# Minibinder replacements against a Komagataeibacter Rieske domain-containing protein

The target was a Rieske domain-containing protein from Komagataeibacter.

Target sequence: MQSMKQVPSGSRALCTLEAAREAPQRVLCDGRALVVWMVEEDRPGVIDDRCPHGNARLSAGYVLYGRIVCPLHMWTFGPDGCAQAPGGRTEAAGPAPRAYECWVSGGQVWARV

Starting minibinder sequence: SRRERQQKEFARRAAEDHRGYTLEEFMKKAEPMIEALSGLFTDSEKTLLKKFMSERFIKVKAQ

Predicted complex (target, then binder):
Amino acid sequence: MQSMKQVPSGSRALCTLEAAREAPQRVLCDGRALVVWMVEEDRPGVIDDRCPHGNARLSAGYVLYGRIVCPLHMWTFGPDGCAQAPGGRTEAAGPAPRAYECWVSGGQVWARV
Amino acid sequence: SRRERQQKEFARRAAEDHRGYTLEEFMKKAEPMIEALSGLFTDSEKTLLKKFMSERFIKVKAQ
């Protein structure tokens, strides 16, 4: 979905923009853990906060060139939830983290959860 | 440069988180990740990131 033309049901403010710019943020939303980071200066990313290849949290990881890097095996994830394995392989990891529609408004990162 | 600063900050964070590793173990994780992202790097940037990660790790271990 595009955000239709209005604020869709399920829109949530997850964290401040300042916090997301500083480091990946773990946010609990309706019992689901999400990671929030910045892909570009005003473009956030929001995906499930789990690395499918271990019990590592992506929010404990690092950001490089808009991708989040899992601290366990350094798999990287984009804002679409798609993983890249170390060594350039695209072999199946477990299920990809779900990606969420997200945006910046009023100094906060919002997502449609 | 901005990209160089991003690489140095990444290297610092990664080194701190992997303080329990040997340099060999750390670089064995880091180099395949850098190669997986080669489409985002020039060859010289890739070389610089490898250098920054090694150097930052050595500094963190010395603390």

All structures and binding effects described here were predicted by computation rather than measured.

## 1. p.Gln6Ala and p.His18Phe

Binder Gln6 grazed target Tyr65, and binder His18 hydrogen-bonded to the backbone of target Pro71. In summary, the pair was a large predicted setback against the starting baseline. No reliable binding pose emerged, and neither replacement could be blamed individually.

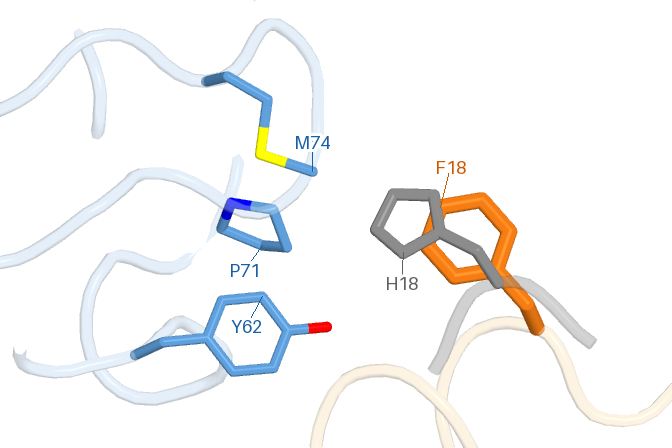
Binder p.His18Phe, with the old side chain gray, the new one orange, and target Tyr62, Pro71 and Met74 blue. Dashes in these pictures mark polar contacts in a single prediction; a bond that most other predictions lack is treated as absent in the text.

## 2. p.Ala36Met

Ala36, in the binder's second helix, lightly touched target Gln84, Ala85, Gly87 and Gly88. The modelled interface after p.Ala36Met was plausibly less stable. Its geometry was uncertain, but methionine may have been too bulky so near the target's backbone.

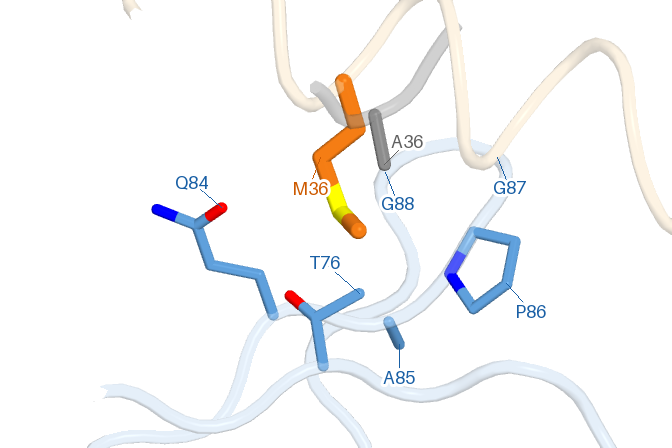
Binder p.Ala36Met beside target Thr76 and Gln84 through Gly88.

## 3. p.Asp17Lys

Asp17, in the binder's first helix, lay against target Tyr62 and hydrogen-bonded to it. The replacement greatly improved predicted affinity, and this design became the baseline.

Lys17 still leaned on Tyr62 but hydrogen-bonded to the backbone of target Ala60, probably because its long side chain could deliver an amine to a carbonyl. The binder shifted: its Met33 met target Tyr62, while its Ala36 met target Met74 and took over Pro32's backbone hydrogen bond to target Gly87. Binder Phe10 and Pro32 left target Val69 and Pro86, respectively.

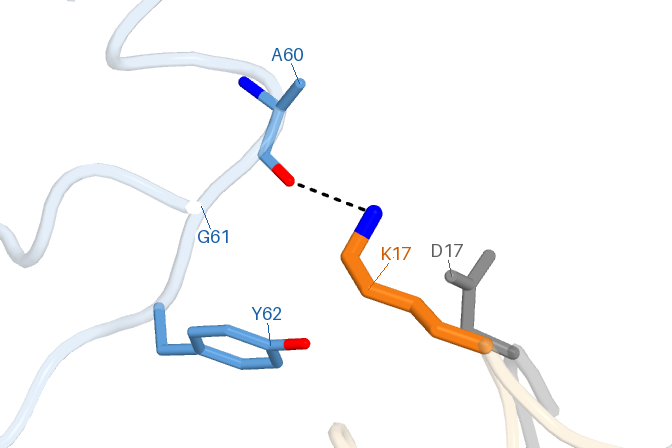
Binder p.Asp17Lys near target Ala60, Gly61 and Tyr62, with the old binder superimposed on the new pose.

## 4. p.Phe10Val

Phe10, in the binder's first helix, rested on target Tyr62 and Leu64. The p.Phe10Val variant was predicted to bind far less strongly. Valine kept only Leu64, apparently too short to span both. The pose moved, bringing binder His18 to target Tyr62 and Pro71 but separating binder Arg3 and Gln7 from target Tyr65, and binder Met33 from Tyr62.

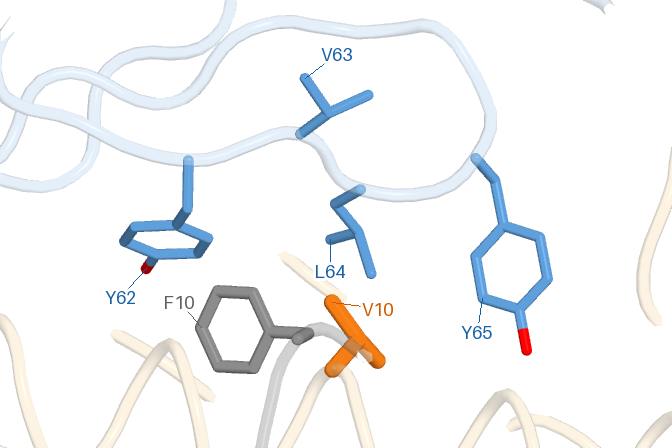
Binder p.Phe10Val beside target Tyr62 through Tyr65.

## 5. p.Phe41Arg

Phe41, in a binder loop, nestled against target Leu64 and Tyr65. With p.Phe41Arg, the binder ended up binding much worse in the prediction. It could not be placed reliably; a charged group presumably suited this hydrophobic patch poorly.

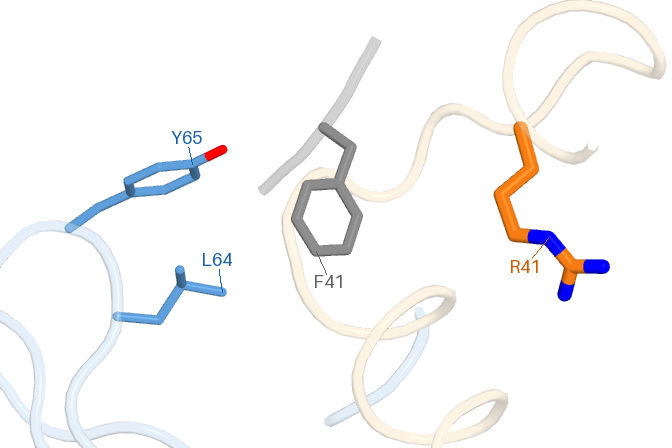
Binder p.Phe41Arg overlaid on the earlier pose, near target Leu64 and Tyr65.

## 6. p.Glu9Lys

Glu9, in the binder's first helix, had no lasting contact with the target. The computed outcome for p.Glu9Lys was a gain, and the design became the baseline. Lys9 hydrogen-bonded to the backbone of target Arg21 and lay against target Glu22. Reversing the charge beside that glutamate probably turned repulsion into attraction.

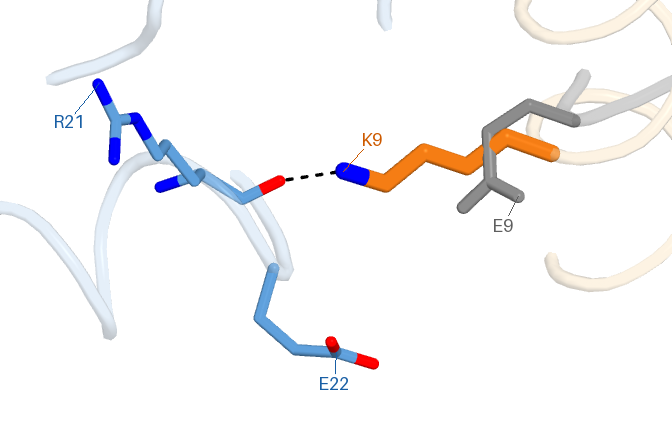
Binder p.Glu9Lys beside target Arg21 and Glu22.

## 7. p.Gln6Ala and p.Phe41Leu

Binder Gln6 now rested on target Tyr65 and hydrogen-bonded to its backbone, while binder Phe41 contacted target Leu64 and Tyr65. Together, the replacements amounted to a large predicted setback. No dependable pose remained. Both trimmed side chains around Tyr65, but this design could not separate their effects.

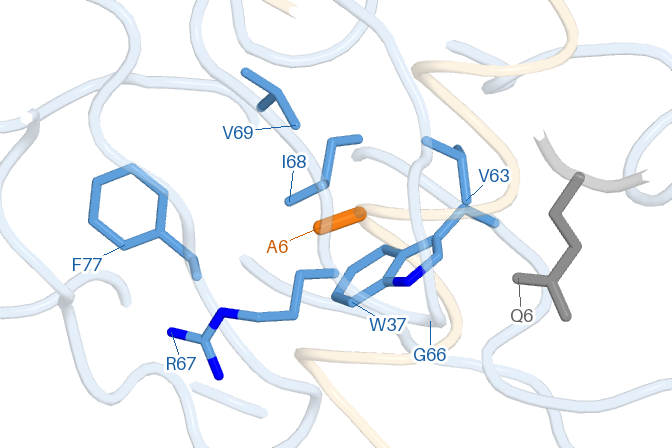
Binder p.Gln6Ala overlaid on the earlier pose, with target residues including Val63, Gly66 and Arg67.

## 8. p.Phe41Leu

Binder Phe41, which contacted target Leu64 and Tyr65, was next replaced alone. The modelled interface was plausibly far less stable, with no trustworthy pose. Leucine is hydrophobic but smaller, suggesting that this particular baseline depended on the ring's broad surface.

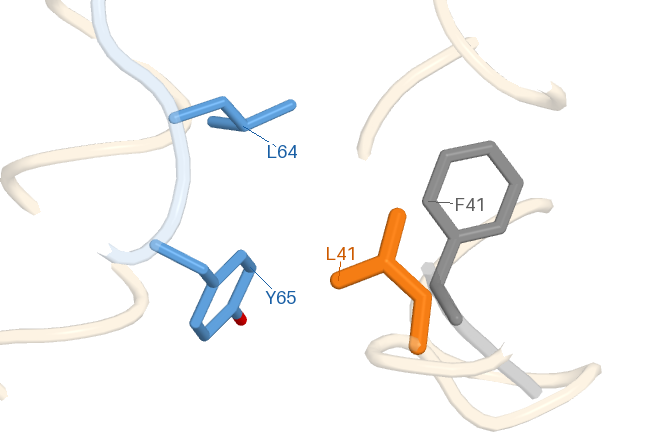
Binder p.Phe41Leu beside target Leu64 and Tyr65.

## 9. p.Lys17Gln

Binder Lys17 hydrogen-bonded to the backbone of target Ala60 and lay along target Tyr62. The replacement sharply weakened predicted affinity and left the pose unresolved. Glutamine can also donate hydrogen bonds, so lysine's reach or charge probably mattered.

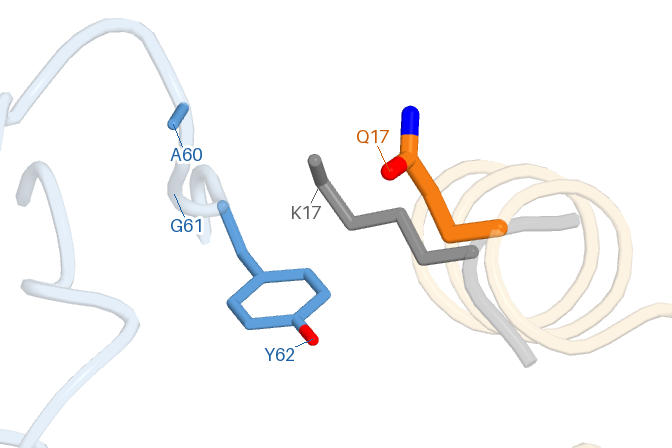
Binder p.Lys17Gln overlaid on the earlier pose, near target Ala60, Gly61 and Tyr62.

## 10. p.Phe10Pro

Binder Phe10 bridged target Tyr62 and Leu64. The p.Phe10Pro variant was expected to bind much less strongly. No clear pose emerged; proline removed the aromatic surface and probably distorted the first helix.

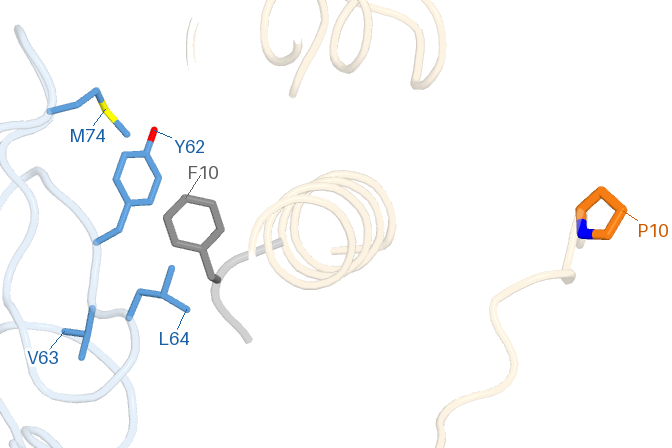
Binder p.Phe10Pro overlaid on the earlier pose, near target Tyr62, Val63, Leu64 and Met74.

## 11. p.Leu40Phe

Leu40, in the binder's second helix, touched target Tyr65. As for p.Leu40Phe, predicted binding ended up far worse. The ring kept Tyr65 and added target Arg67 and Thr76, but binder Leu37 lost target Met74. The extra bulk may have disturbed neighboring packing.

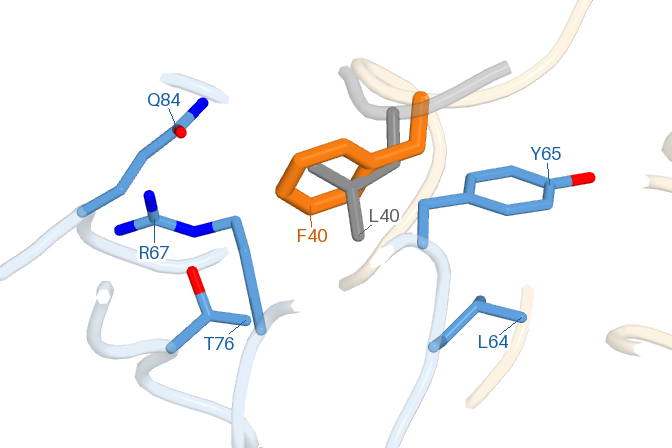
Binder p.Leu40Phe among target Leu64, Tyr65, Arg67, Thr76 and Gln84.

## 12. p.Ala14Lys

Ala14, in the binder's first helix, just brushed target Tyr62. Against the baseline, the computed outcome was a large loss. The pose was uncertain, but there may have been no room for lysine beside the tyrosine.

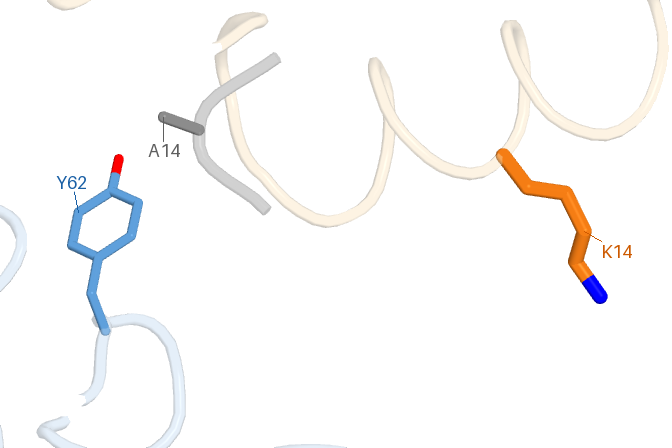
Binder p.Ala14Lys overlaid on the earlier pose, near target Tyr62.

## 13. p.Lys9Asn and p.Leu40Glu

Binder Lys9 engaged target Arg21 and Glu22, and binder Leu40 touched target Tyr65. In sum, the prediction was a severe setback, without a reliable pose. Losing the positive charge, putting a carboxylate at a hydrophobic contact, or both could have been responsible.

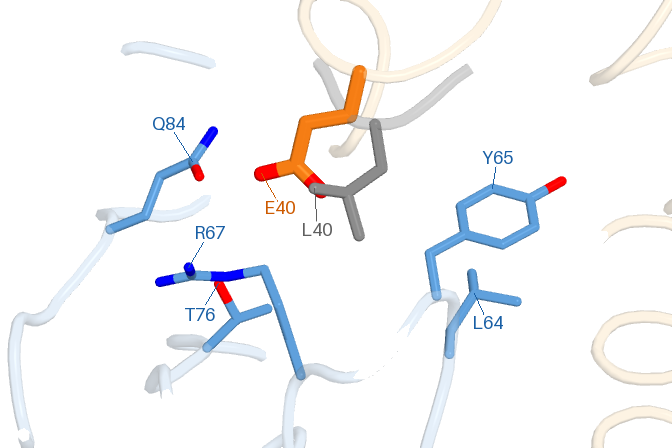
Binder p.Leu40Glu overlaid on the earlier pose, with target residues including Tyr65, Arg67 and Thr76.

## 14. p.Arg3Ile

Arg3, early in the binder's first helix, lay against target Tyr65. The interface after p.Arg3Ile was predicted to be far less stable. Its contacts could not be established; short, β-branched isoleucine may have been unable to extend along the ring.

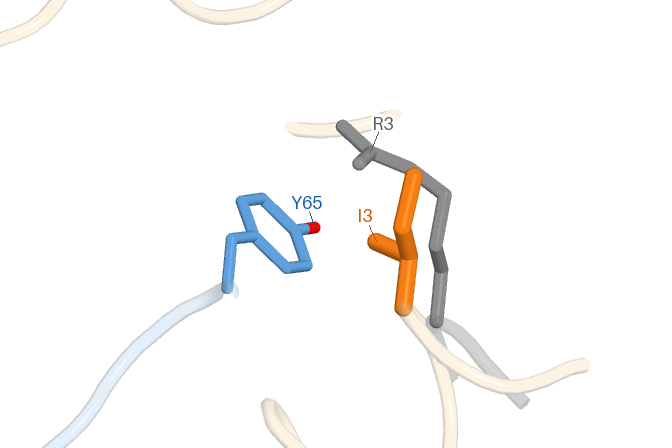
Binder p.Arg3Ile overlaid on the earlier pose, near target Tyr65.

## 15. p.Lys17Met and p.Glu45Ile

Binder Lys17 engaged target Ala60 and Tyr62, while Glu45, in the binder's third helix, skimmed target Tyr65. The pair greatly weakened predicted affinity and gave no dependable pose. Methionine cannot donate lysine's hydrogen bond, a plausible cause, although p.Glu45Ile may also have contributed.

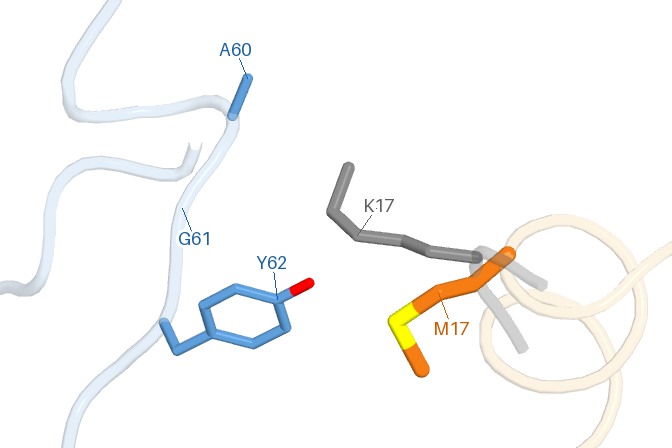
Binder p.Lys17Met overlaid on the earlier pose, near target Ala60, Gly61 and Tyr62.

## 16. p.Phe41Leu and p.Arg56Glu

Binder Phe41 contacted target Leu64 and Tyr65, whereas Arg56, in the binder's third helix, had no persistent target contact. This variant was predicted to bind more strongly and became the baseline.

Leu41 kept only Tyr65, while binder Leu37 reached target Leu64 and binder Leu40 reached target Arg67. Because p.Phe41Leu alone had fared badly on the same baseline, p.Arg56Glu evidently made the difference, though it was never tried alone. Glu56 also lacked a steady target contact, so the contacts did not explain its effect.

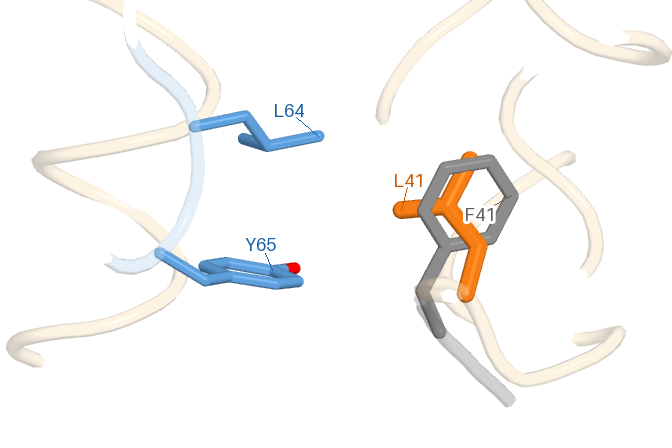
Binder p.Phe41Leu with target Leu64 and Tyr65.

## 17. p.Arg3Met

Binder Arg3 still rested on target Tyr65. With p.Arg3Met, predicted binding ended up about as good as before, and the baseline was retained. Methionine kept the contact, suggesting that a long, flexible chain mattered more than charge, although isoleucine had been tried on a different baseline. Binder Ser38 and Glu45 settled against target Gly87 and Tyr65, respectively, while binder Leu37 left target Leu64.

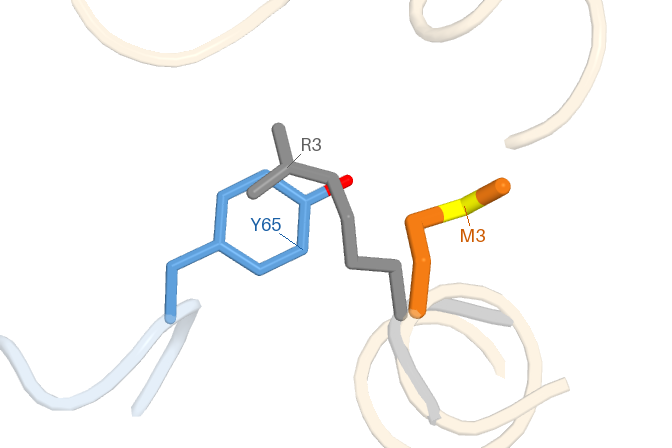
Binder p.Arg3Met beside target Tyr65.

## What the target wants from a binder

The best design combined p.Glu9Lys, p.Asp17Lys, p.Phe41Leu and p.Arg56Glu. It had a confidently modelled interface and was predicted to bind far better than the start.

Final sequence: SRRERQQKKFARRAAEKHRGYTLEEFMKKAEPMIEALSGLLTDSEKTLLKKFMSEEFIKVKAQ

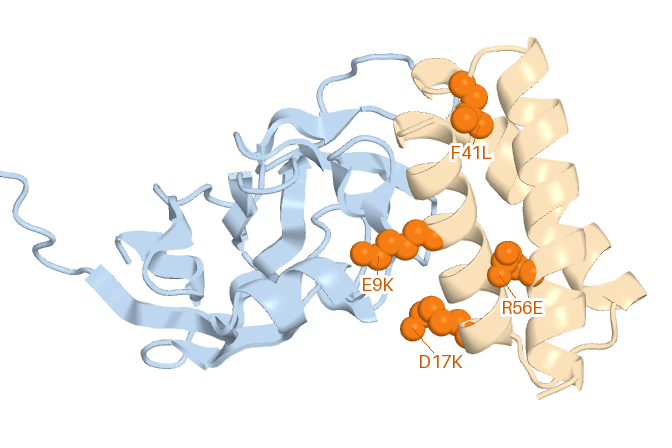
The final complex, with the target pale blue, the binder pale orange and side chains differing from the start as orange spheres.

The predictions favored surrounding two target tyrosines. Binder Phe10, Arg13, Ala14, Lys17 and Met33 gathered around target Tyr62, and binder Arg3, Gln6, Gln7, Leu41 and Glu45 around target Tyr65. Binder Leu37 covered the target's hydrophobic Leu64, Val69 and Met74.

On the binder, they favored lysines at 9 and 17 to reach the target's backbone, an aromatic ring at 10, a long flexible chain at 3, small residues at 14 and 36, and leucine at 40. Position 41 preferred phenylalanine alongside Arg56, and leucine did well there only with Glu56.

They disfavored added bulk at binder positions 14, 36 and 40, isoleucine at 3, valine or proline at 10, arginine at 41, and giving up the lysine at 17.